# Side-chain changes in a minibinder against a MaoC family dehydratase

The target, a MaoC family dehydratase, had this sequence: MFEAKEQVGANPDGVTTPAASGSHAETGGFYLDDLWVGQRFRSGSVTIDAAGIKAFAAAYDPQPFHLDDAAARGTLFGGLSASGWHTAALTMRLIVDGGLPIAGGVIGASGELAWPRPTRPGDVLTVDTEVLSITPSRSRPERGTATMRSETRNQNGEPVQIFTMNLIIPRRPVPAA

The starting binder, 77 residues long, had this one: DEIEAELLALAEANDPADVGPEIVRKFRERPGASPIIRTTRDGNSVELELAIDYRGRRRYFRLVVTPDGPTLEELER

Folding the sequences together gives this model.
């Protein structure tokens, strides 16, 4: 049983209660009807540092190569690196902050993650997303699905994460017929 | 120019996140096509690469929308 200590506005995993989110202020965004195969989106950026890497790892993935540079030098990482799950969390933050402006929010039915390259202290991460496919729902005419490939890239343009998502996306509302 | 004026008017009338979808609604030439090649979000700013078909002519633009206002540049090709 974990201790039931609740700090105001914080917890060990860095997740805040939903009431603090500001991203709900976006009223529009791209509906399924506004998408096409090959369409691209690019996020803003975020810099990750060693302190952030260690803090996330301490809470969620406390392996020595994510906590200590000396310990990491003897591993396949060759130096301190972010947990792959930390890179995934930062990717979602960039997506939510406007990097993938889908109407109604980014709602995933399924997805696949790959980490082709370590994320290092000092990396500047940007997310590039491409629409790979669009499938209108035959049974639910008010929505469909789209497959999106999001590549999180460092300052050298190298992918540190590839996230292929199958998203549920609404069609633009039709006025009462 | 009529296209440039309408793009700027849409950018002035909408929050940056809504400008892209509004352009699609106003400039869509045919079903399944989108006039937007790429959308780039950076903080409160949005950059749109556009291909607008009008009267048999395709024109290309870069529209940058910030809280301080839009800038529009027509691109070659």
């Amino acid at each position: 049983m974990f201790e039931a200590k609740e700090q105001v506005g914080a917890n060990p995993d860095g997740v805040t209660t939903p009431a603090a989110s500001g991203s709900h202020a976006e009223t529009g965004g791209f509906y399924l009807d506004d998408l096409w195969v090959g369409q691209r989106f690019r996020s803003g950026s975020v810099t990750i540092d060693a302190a952030g890497i260690k803090a996330f790892a301490a809470a969620y993935d406390p392996q020595p190569f994510h906590l200590d540079d000396a310990a990491a030098r003897g591993t396949l990482f060759g130096g301190l690196s972010a947990s792959g799950w930390h890179t995934a969390a930062l990717t979602m933050r960039l997506i939510v902050d406007g990097g993938l402006p889908i109407a109604g929010g980014v709602i995933g039915a399924s997805g696949e993650l790959a980490w082709p390259r370590p994320t290092r202290p000092g990396d500047v991460l940007t997310v590039d997303t491409e629409v790979l496919s669009i499938t209108p729902s035959r049974s639910r005419p008010e929505r469909g699905t789209a497959t999106m490939r999001s590549e999180t890239r460092n300052q050298n343009g190298e992918p540190v994460q590839i996230f292929t998502m199958n998203l549920i996306i609404p069609r633009r509302p039709v006025p009462a017929a | 120019d009529e296209i440039e004026a309408e793009l700027l008017a849409l950018a002035e009338a909408n929050d940056p996140a809504d400008v892209g979808p509004e352009i699609v609604r106003k400039f869509r030439e045919r079903p399944g096509a989108s006039p937007i090649i790429r959308t780039t979000r950076d903080g409160n700013s949005v950059e749109l690469e556009l291909a607008i078909d009008y009267r048999g002519r395709r024109r290309y633009f870069r529209l940058v929308v910030t809280p301080d206002g839009p800038t529009l540049e027509e691109l070659e090709r």

All structures and binding effects described here were computed by a prediction model, and none was measured in a laboratory.

The site centred on a target strand. The binder's first strand, from Ile37 to Arg41, lay alongside it and formed backbone hydrogen bonds with target Arg40, Arg42 and Gly44. The binder's second helix met target Gly28, Gly29, Phe30, Asp34 and Arg172, while the loop between that helix and the strand reached target Phe30, Asp33 and Trp36. Each step made one change to the parent sequence, meaning the best design up to that point.

## The binder's loops and the paired strand

Step 1 examined serine in place of Asp15, and the result was a predicted gain in binding over the parent sequence. Neither residue made a lasting target contact from this binder loop. Elsewhere, binder Asp42 came to rest against target Gly44, although the contacts did not show how the two events were linked. Ser15 was carried forward.

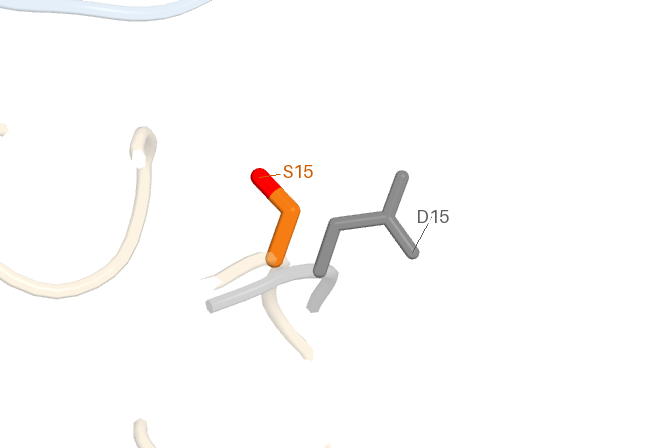
Serine (orange) in place of binder Asp15 (gray), with no target residue, blue in the close-ups, near enough to draw. These views use one predicted model apiece and draw its polar contacts as dashes; the discussion ignores those that don't recur across predictions.

In step 2, the variant with leucine in place of Arg38 was predicted to bind far less tightly than the parent sequence. On the binder's strand, the arginine had leaned against target Arg40 and formed a salt bridge with target Asp128, despite the nearby positive charges of target Arg40 and Arg42. With leucine, the binder could not be placed reliably, suggesting that arginine contributed more than any repulsion cost. Arg38 stayed.

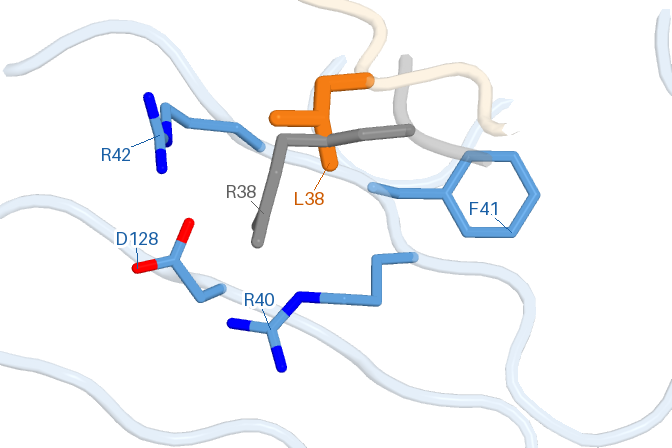
Leucine in place of binder Arg38, beside target Arg40, Phe41, Arg42 and Asp128.

Step 3, glutamate in place of Arg28, gave a much weaker binder in the prediction. This loop arginine had donated a hydrogen bond to the backbone of target Asp33, and the variant had no dependable position on the target. Glutamate cannot donate that bond, and its charge may also have been unwelcome near target Asp33 and Asp34. The change was dropped.

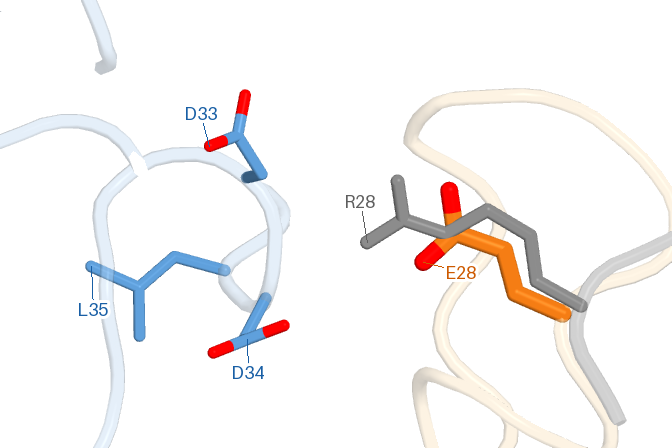
Glutamate in place of binder Arg28, laid onto the parent's pose near target Asp33 and Asp34.

Step 4 compared tyrosine in place of Thr40 with the parent sequence, and the computed outcome was strongly negative for binding. The threonine, in the binder's paired strand, had rested against target Arg42. No convincing complex emerged with tyrosine, perhaps because the strand needed a compact, beta-branched residue, a shape that favors an extended backbone. Thr40 was retained.

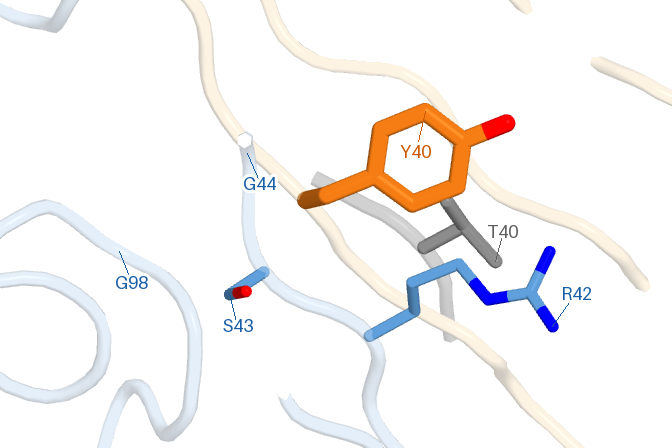
Tyrosine in place of binder Thr40, with target Arg42, Ser43, Gly44 and Gly98.

## The two helices

With serine in place of Asp18, in step 5, predicted affinity turned out higher. In the parent, this aspartate at the start of the binder's second helix had hydrogen-bonded to the backbone of target Gly29, whereas serine only grazed target Gly28. Losing a hydrogen bond did not explain the gain, though a small neutral group may have been easier than a charge to shield from water beside this target loop. Ser18 joined the parent sequence.

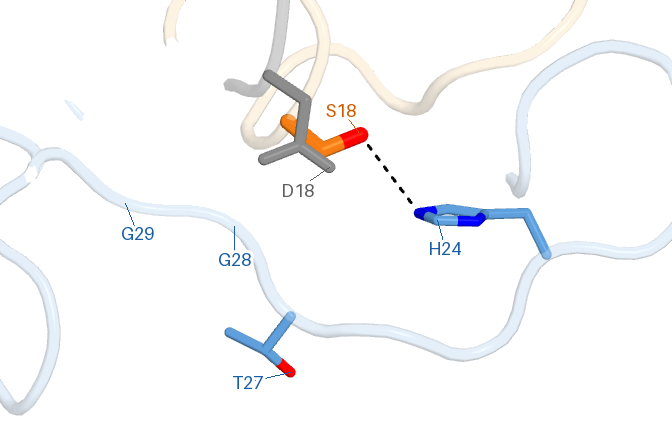
Serine in place of binder Asp18, near target His24, Thr27, Gly28 and Gly29.

Step 6 set threonine in place of Glu12 against the new parent, and its modelled binding was judged about equivalent. Neither side chain engaged the target steadily from the binder's first helix, which probably explained why the charge mattered so little. Glu12 remained.

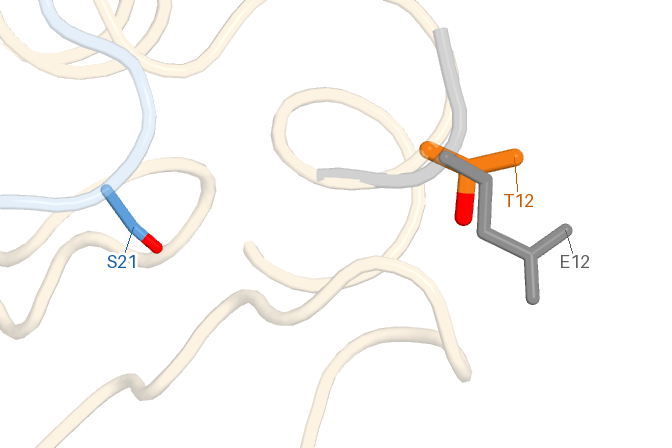
Threonine in place of binder Glu12, with target Ser21.

## Along the strand and out to the loops

Step 7 examined aspartate in place of Thr40, and the result was a large predicted loss of binding. An acid might have seemed a natural partner for target Arg42, which the threonine had touched, yet the variant could not be positioned with confidence. Aspartate is a poor strand former and, like tyrosine, lacks beta branching, so both results suggested that threonine's shape mattered. The parent was left as it was.

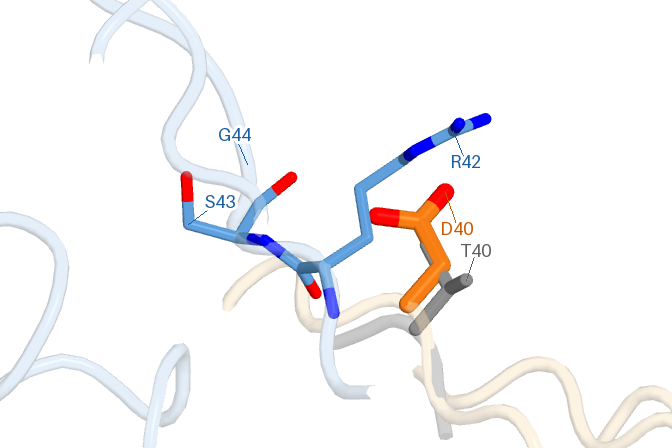
Aspartate in place of binder Thr40, laid onto the parent's pose by target Arg42, Ser43 and Gly44.

In step 8, the variant with alanine in place of Asn14 was predicted to bind about as tightly as the parent sequence. This binder loop position had no persistent target contact before or after, so the amide appeared dispensable. The change was not adopted.

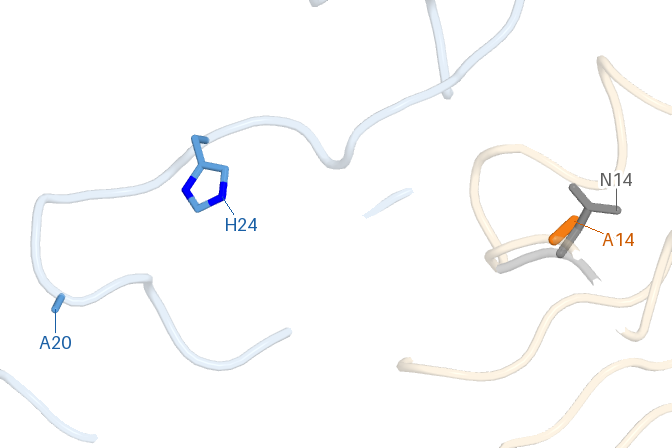
Alanine in place of binder Asn14, with target Ala20 and His24.

Step 9, alanine in place of Ile37, made a much weaker binder in the model. The isoleucine had paired through its backbone with target Arg40, and the variant lacked a trustworthy bound arrangement. Alanine has the same backbone groups, so the loss probably came from removing a branched, hydrophobic side chain that helped hold the strand in shape. Ile37 was kept.

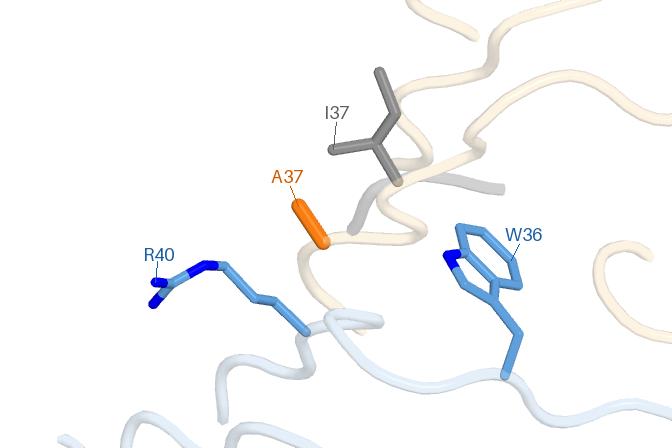
Alanine in place of binder Ile37, laid onto the parent's pose near target Trp36 and Arg40.

Step 10 compared valine in place of Gly32 with the parent, and the computed effect on binding was sharply negative. The glycine had only brushed target Trp36, too slight a contact to explain why the variant's placement became uncertain. Glycine permits backbone angles that valine resists, and the binder's loop may have needed them. Gly32 stayed.

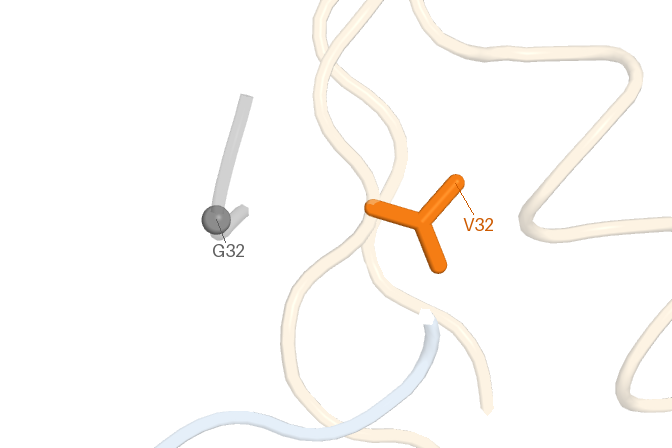
Valine in place of binder Gly32, laid onto the parent's pose, with no target residue close enough to draw.

## Charged positions across the interface

With aspartate in place of Arg25, in step 11, predicted affinity turned out far lower. The arginine, on the binder's second helix, had lain against target Arg172 despite their like charges. Aspartate offered an opposite charge but yielded no reliable complex. Arginines can stack their flat ends together, and a short acid may have been unable to replace such a contact or support the helix as well. Arg25 was retained.

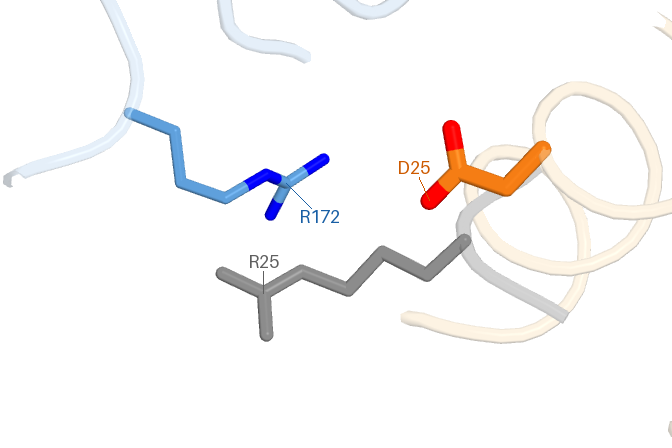
Aspartate in place of binder Arg25, beside target Arg172.

Step 12 weighed glutamate in place of Arg41 against the parent sequence, and its modelled binding was judged far worse. This strand arginine had made backbone hydrogen bonds with target Arg42 and Gly44 and had lain against target Gly98. The variant found no credible seat, possibly because it gave up that last contact and brought a negative charge near target Asp97. The change was discarded.

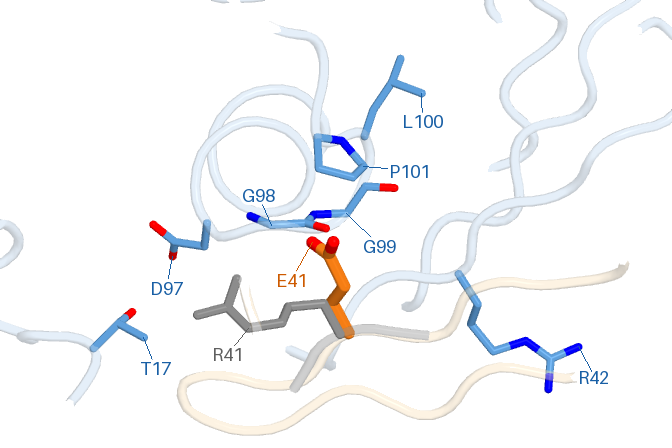
Glutamate in place of binder Arg41, laid onto the parent's pose near target Arg42, Asp97 and Gly98.

Step 13 examined isoleucine in place of Arg28, and the result was a steep predicted loss of binding. Isoleucine's side chain could not supply the hydrogen bond to the backbone of target Asp33, and the binder's position was again unresolved. Since a neutral residue had now fared poorly as well as an acid, the likeliest shared cause was the missing long, positively charged donor. Arg28 remained.

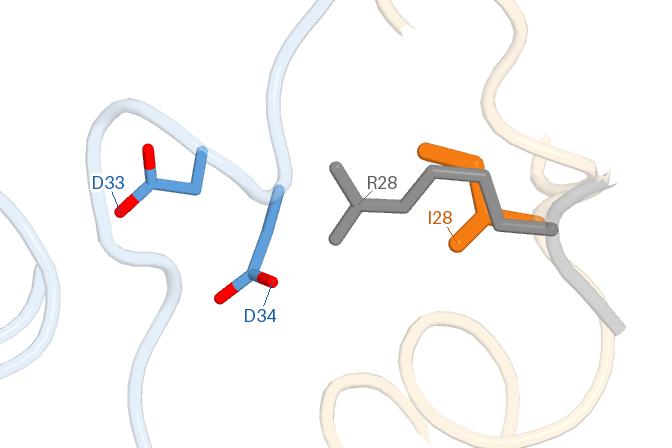
Isoleucine in place of binder Arg28, laid onto the parent's pose near target Asp33 and Asp34.

In step 14, the variant with glutamine in place of Asp42 was predicted to bind about as tightly as the parent. The aspartate, at the end of the binder's strand, had sat against target Gly44, which glutamine only skimmed. Neither the charge nor the closer contact seemed important, and the parent kept Asp42.

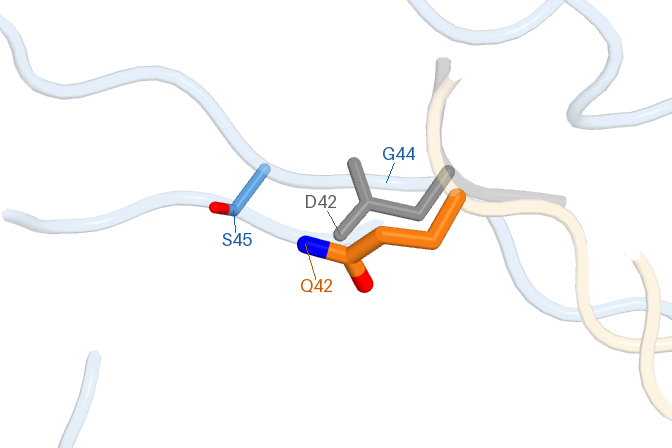
Glutamine in place of binder Asp42, with target Gly44 and Ser45.

Step 15 put leucine in place of Arg38 again, now in a parent carrying Ser18, and gave a far weaker predicted binder. Here the arginine had rested on target Arg40, near target Arg42. Leucine instead contacted target Phe30 and Phe41 and formed a backbone hydrogen bond with target Arg40, while binder Ile37 lost its own bond to that residue. This suggested that the strand had slipped out of register as leucine found hydrophobic neighbors. Arg38 again stayed.

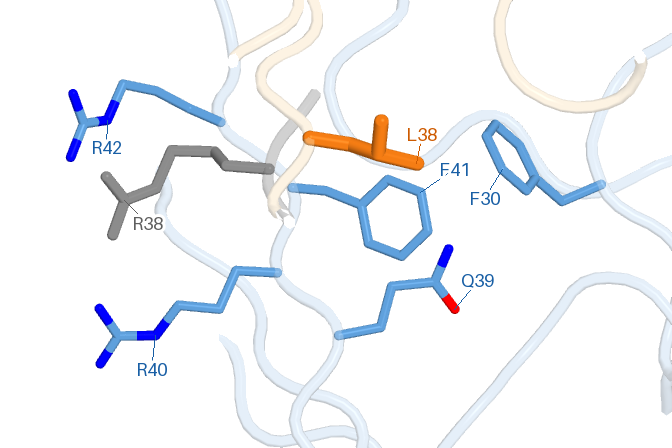
Leucine in place of binder Arg38, with target Phe30, Arg40, Phe41 and Arg42.

## Facing the target's loops

Step 16 compared arginine in place of Ala17 with the parent sequence, and the computed outcome was positive for binding. The alanine, in a binder loop, had shared a backbone hydrogen bond with target Gly29. Arginine lay along target Glu26, Gly28, Gly29 and Pro101 and hydrogen-bonded to the backbones of target Gly28 and Ile102. Its length and donor groups probably let it bridge the two target loops, with its charge suited to the nearby glutamate. Arg17 was carried forward.

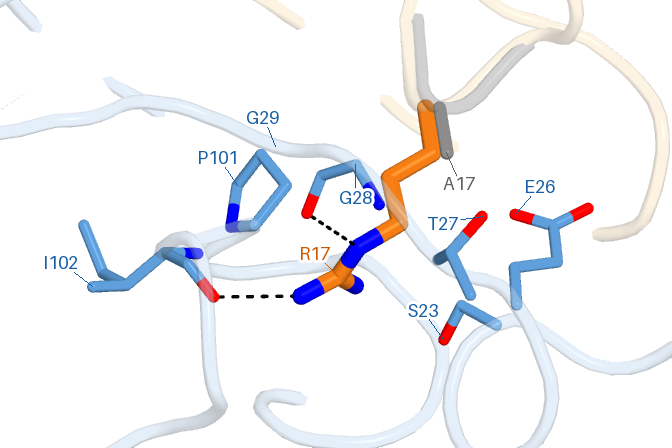
Arginine in place of binder Ala17, among target Glu26, Gly28, Gly29, Pro101 and Ile102.

With tryptophan in place of Ser34, in step 17, predicted affinity turned out much lower. The loop serine had nestled against target Trp36, but the tryptophan held no steady contact and the binder shifted. Binder Ile36 settled against target Trp36, and binder Arg17 gained a hydrogen bond to the backbone of target Thr27. However, Arg17 left target Glu26, binder Arg41 lost a salt bridge to that glutamate, and the charge of binder Arg38 moved away from target Arg40. The ring was probably too bulky for the original fit, and Ser34 was kept.

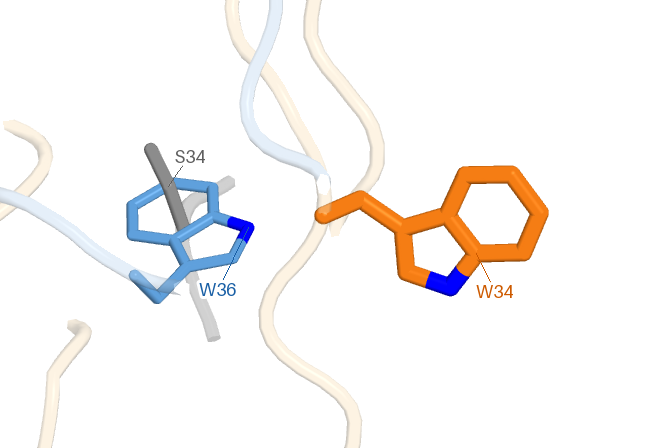
Tryptophan in place of binder Ser34 near target Trp36, with the parent laid onto the new pose.

Step 18 set alanine in place of Arg41 against the parent sequence, and its modelled binding was judged far worse. Alanine preserved the backbone hydrogen bonds with target Arg42 and Gly44 but lost the salt bridge to target Glu26 and the contact with target Gly98. A new backbone bond between binder Gly43 and target Asp97 did not compensate. Together with the glutamate result, this implied that arginine's reach and charge mattered beyond strand pairing. Arg41 was retained.

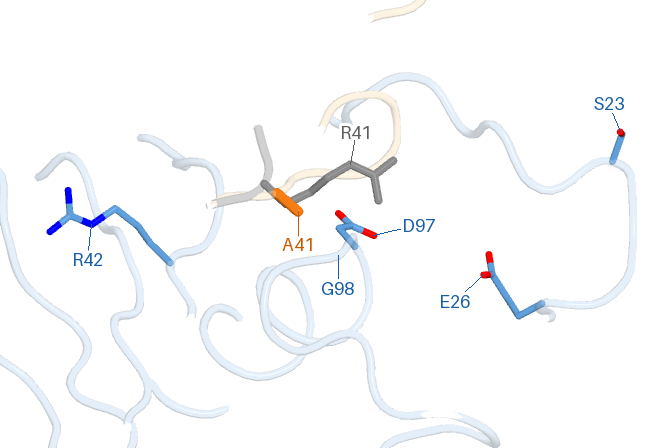
Alanine in place of binder Arg41, with target Glu26, Arg42, Asp97 and Gly98.

## The whole interface

The best design carried serine in place of Asp15, arginine in place of Ala17 and serine in place of Asp18, and it was predicted to bind far better than the starting binder, with a confidently modelled interface.

Its sequence was: DEIEAELLALAEANSPRSVGPEIVRKFRERPGASPIIRTTRDGNSVELELAIDYRGRRRYFRLVVTPDGPTLEELER

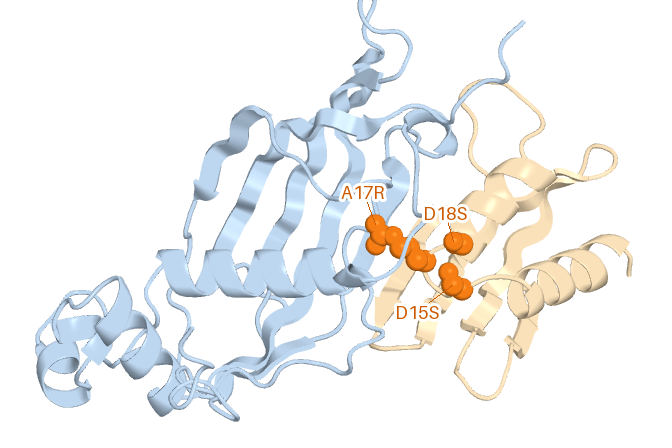
The final complex, with the target pale blue, the binder pale orange and the side chains that differ from the start as orange spheres.

The predictions favored a binder strand paired in register with target Arg40 through Gly44, with beta-branched residues at binder positions 37 and 40 and arginines at 38 and 41, within reach of target Asp128 and Glu26 respectively. They also favored arginine at binder position 17, between the target's loops, at 25, against target Arg172, and at 28, by the backbone of target Asp33. Binder Pro21, Val24, Ile36 and Thr39 contributed contacts but were never varied.

Elsewhere in the binder, the predictions preferred small residues, with serine at 15, 18 and 34 and glycine at 32, and were indifferent to the changes tried at 12, 14 and 42. They argued against adding bulk near target Trp36, trading interface arginines for hydrophobic or acidic residues, and introducing an acid merely because a target arginine lay nearby.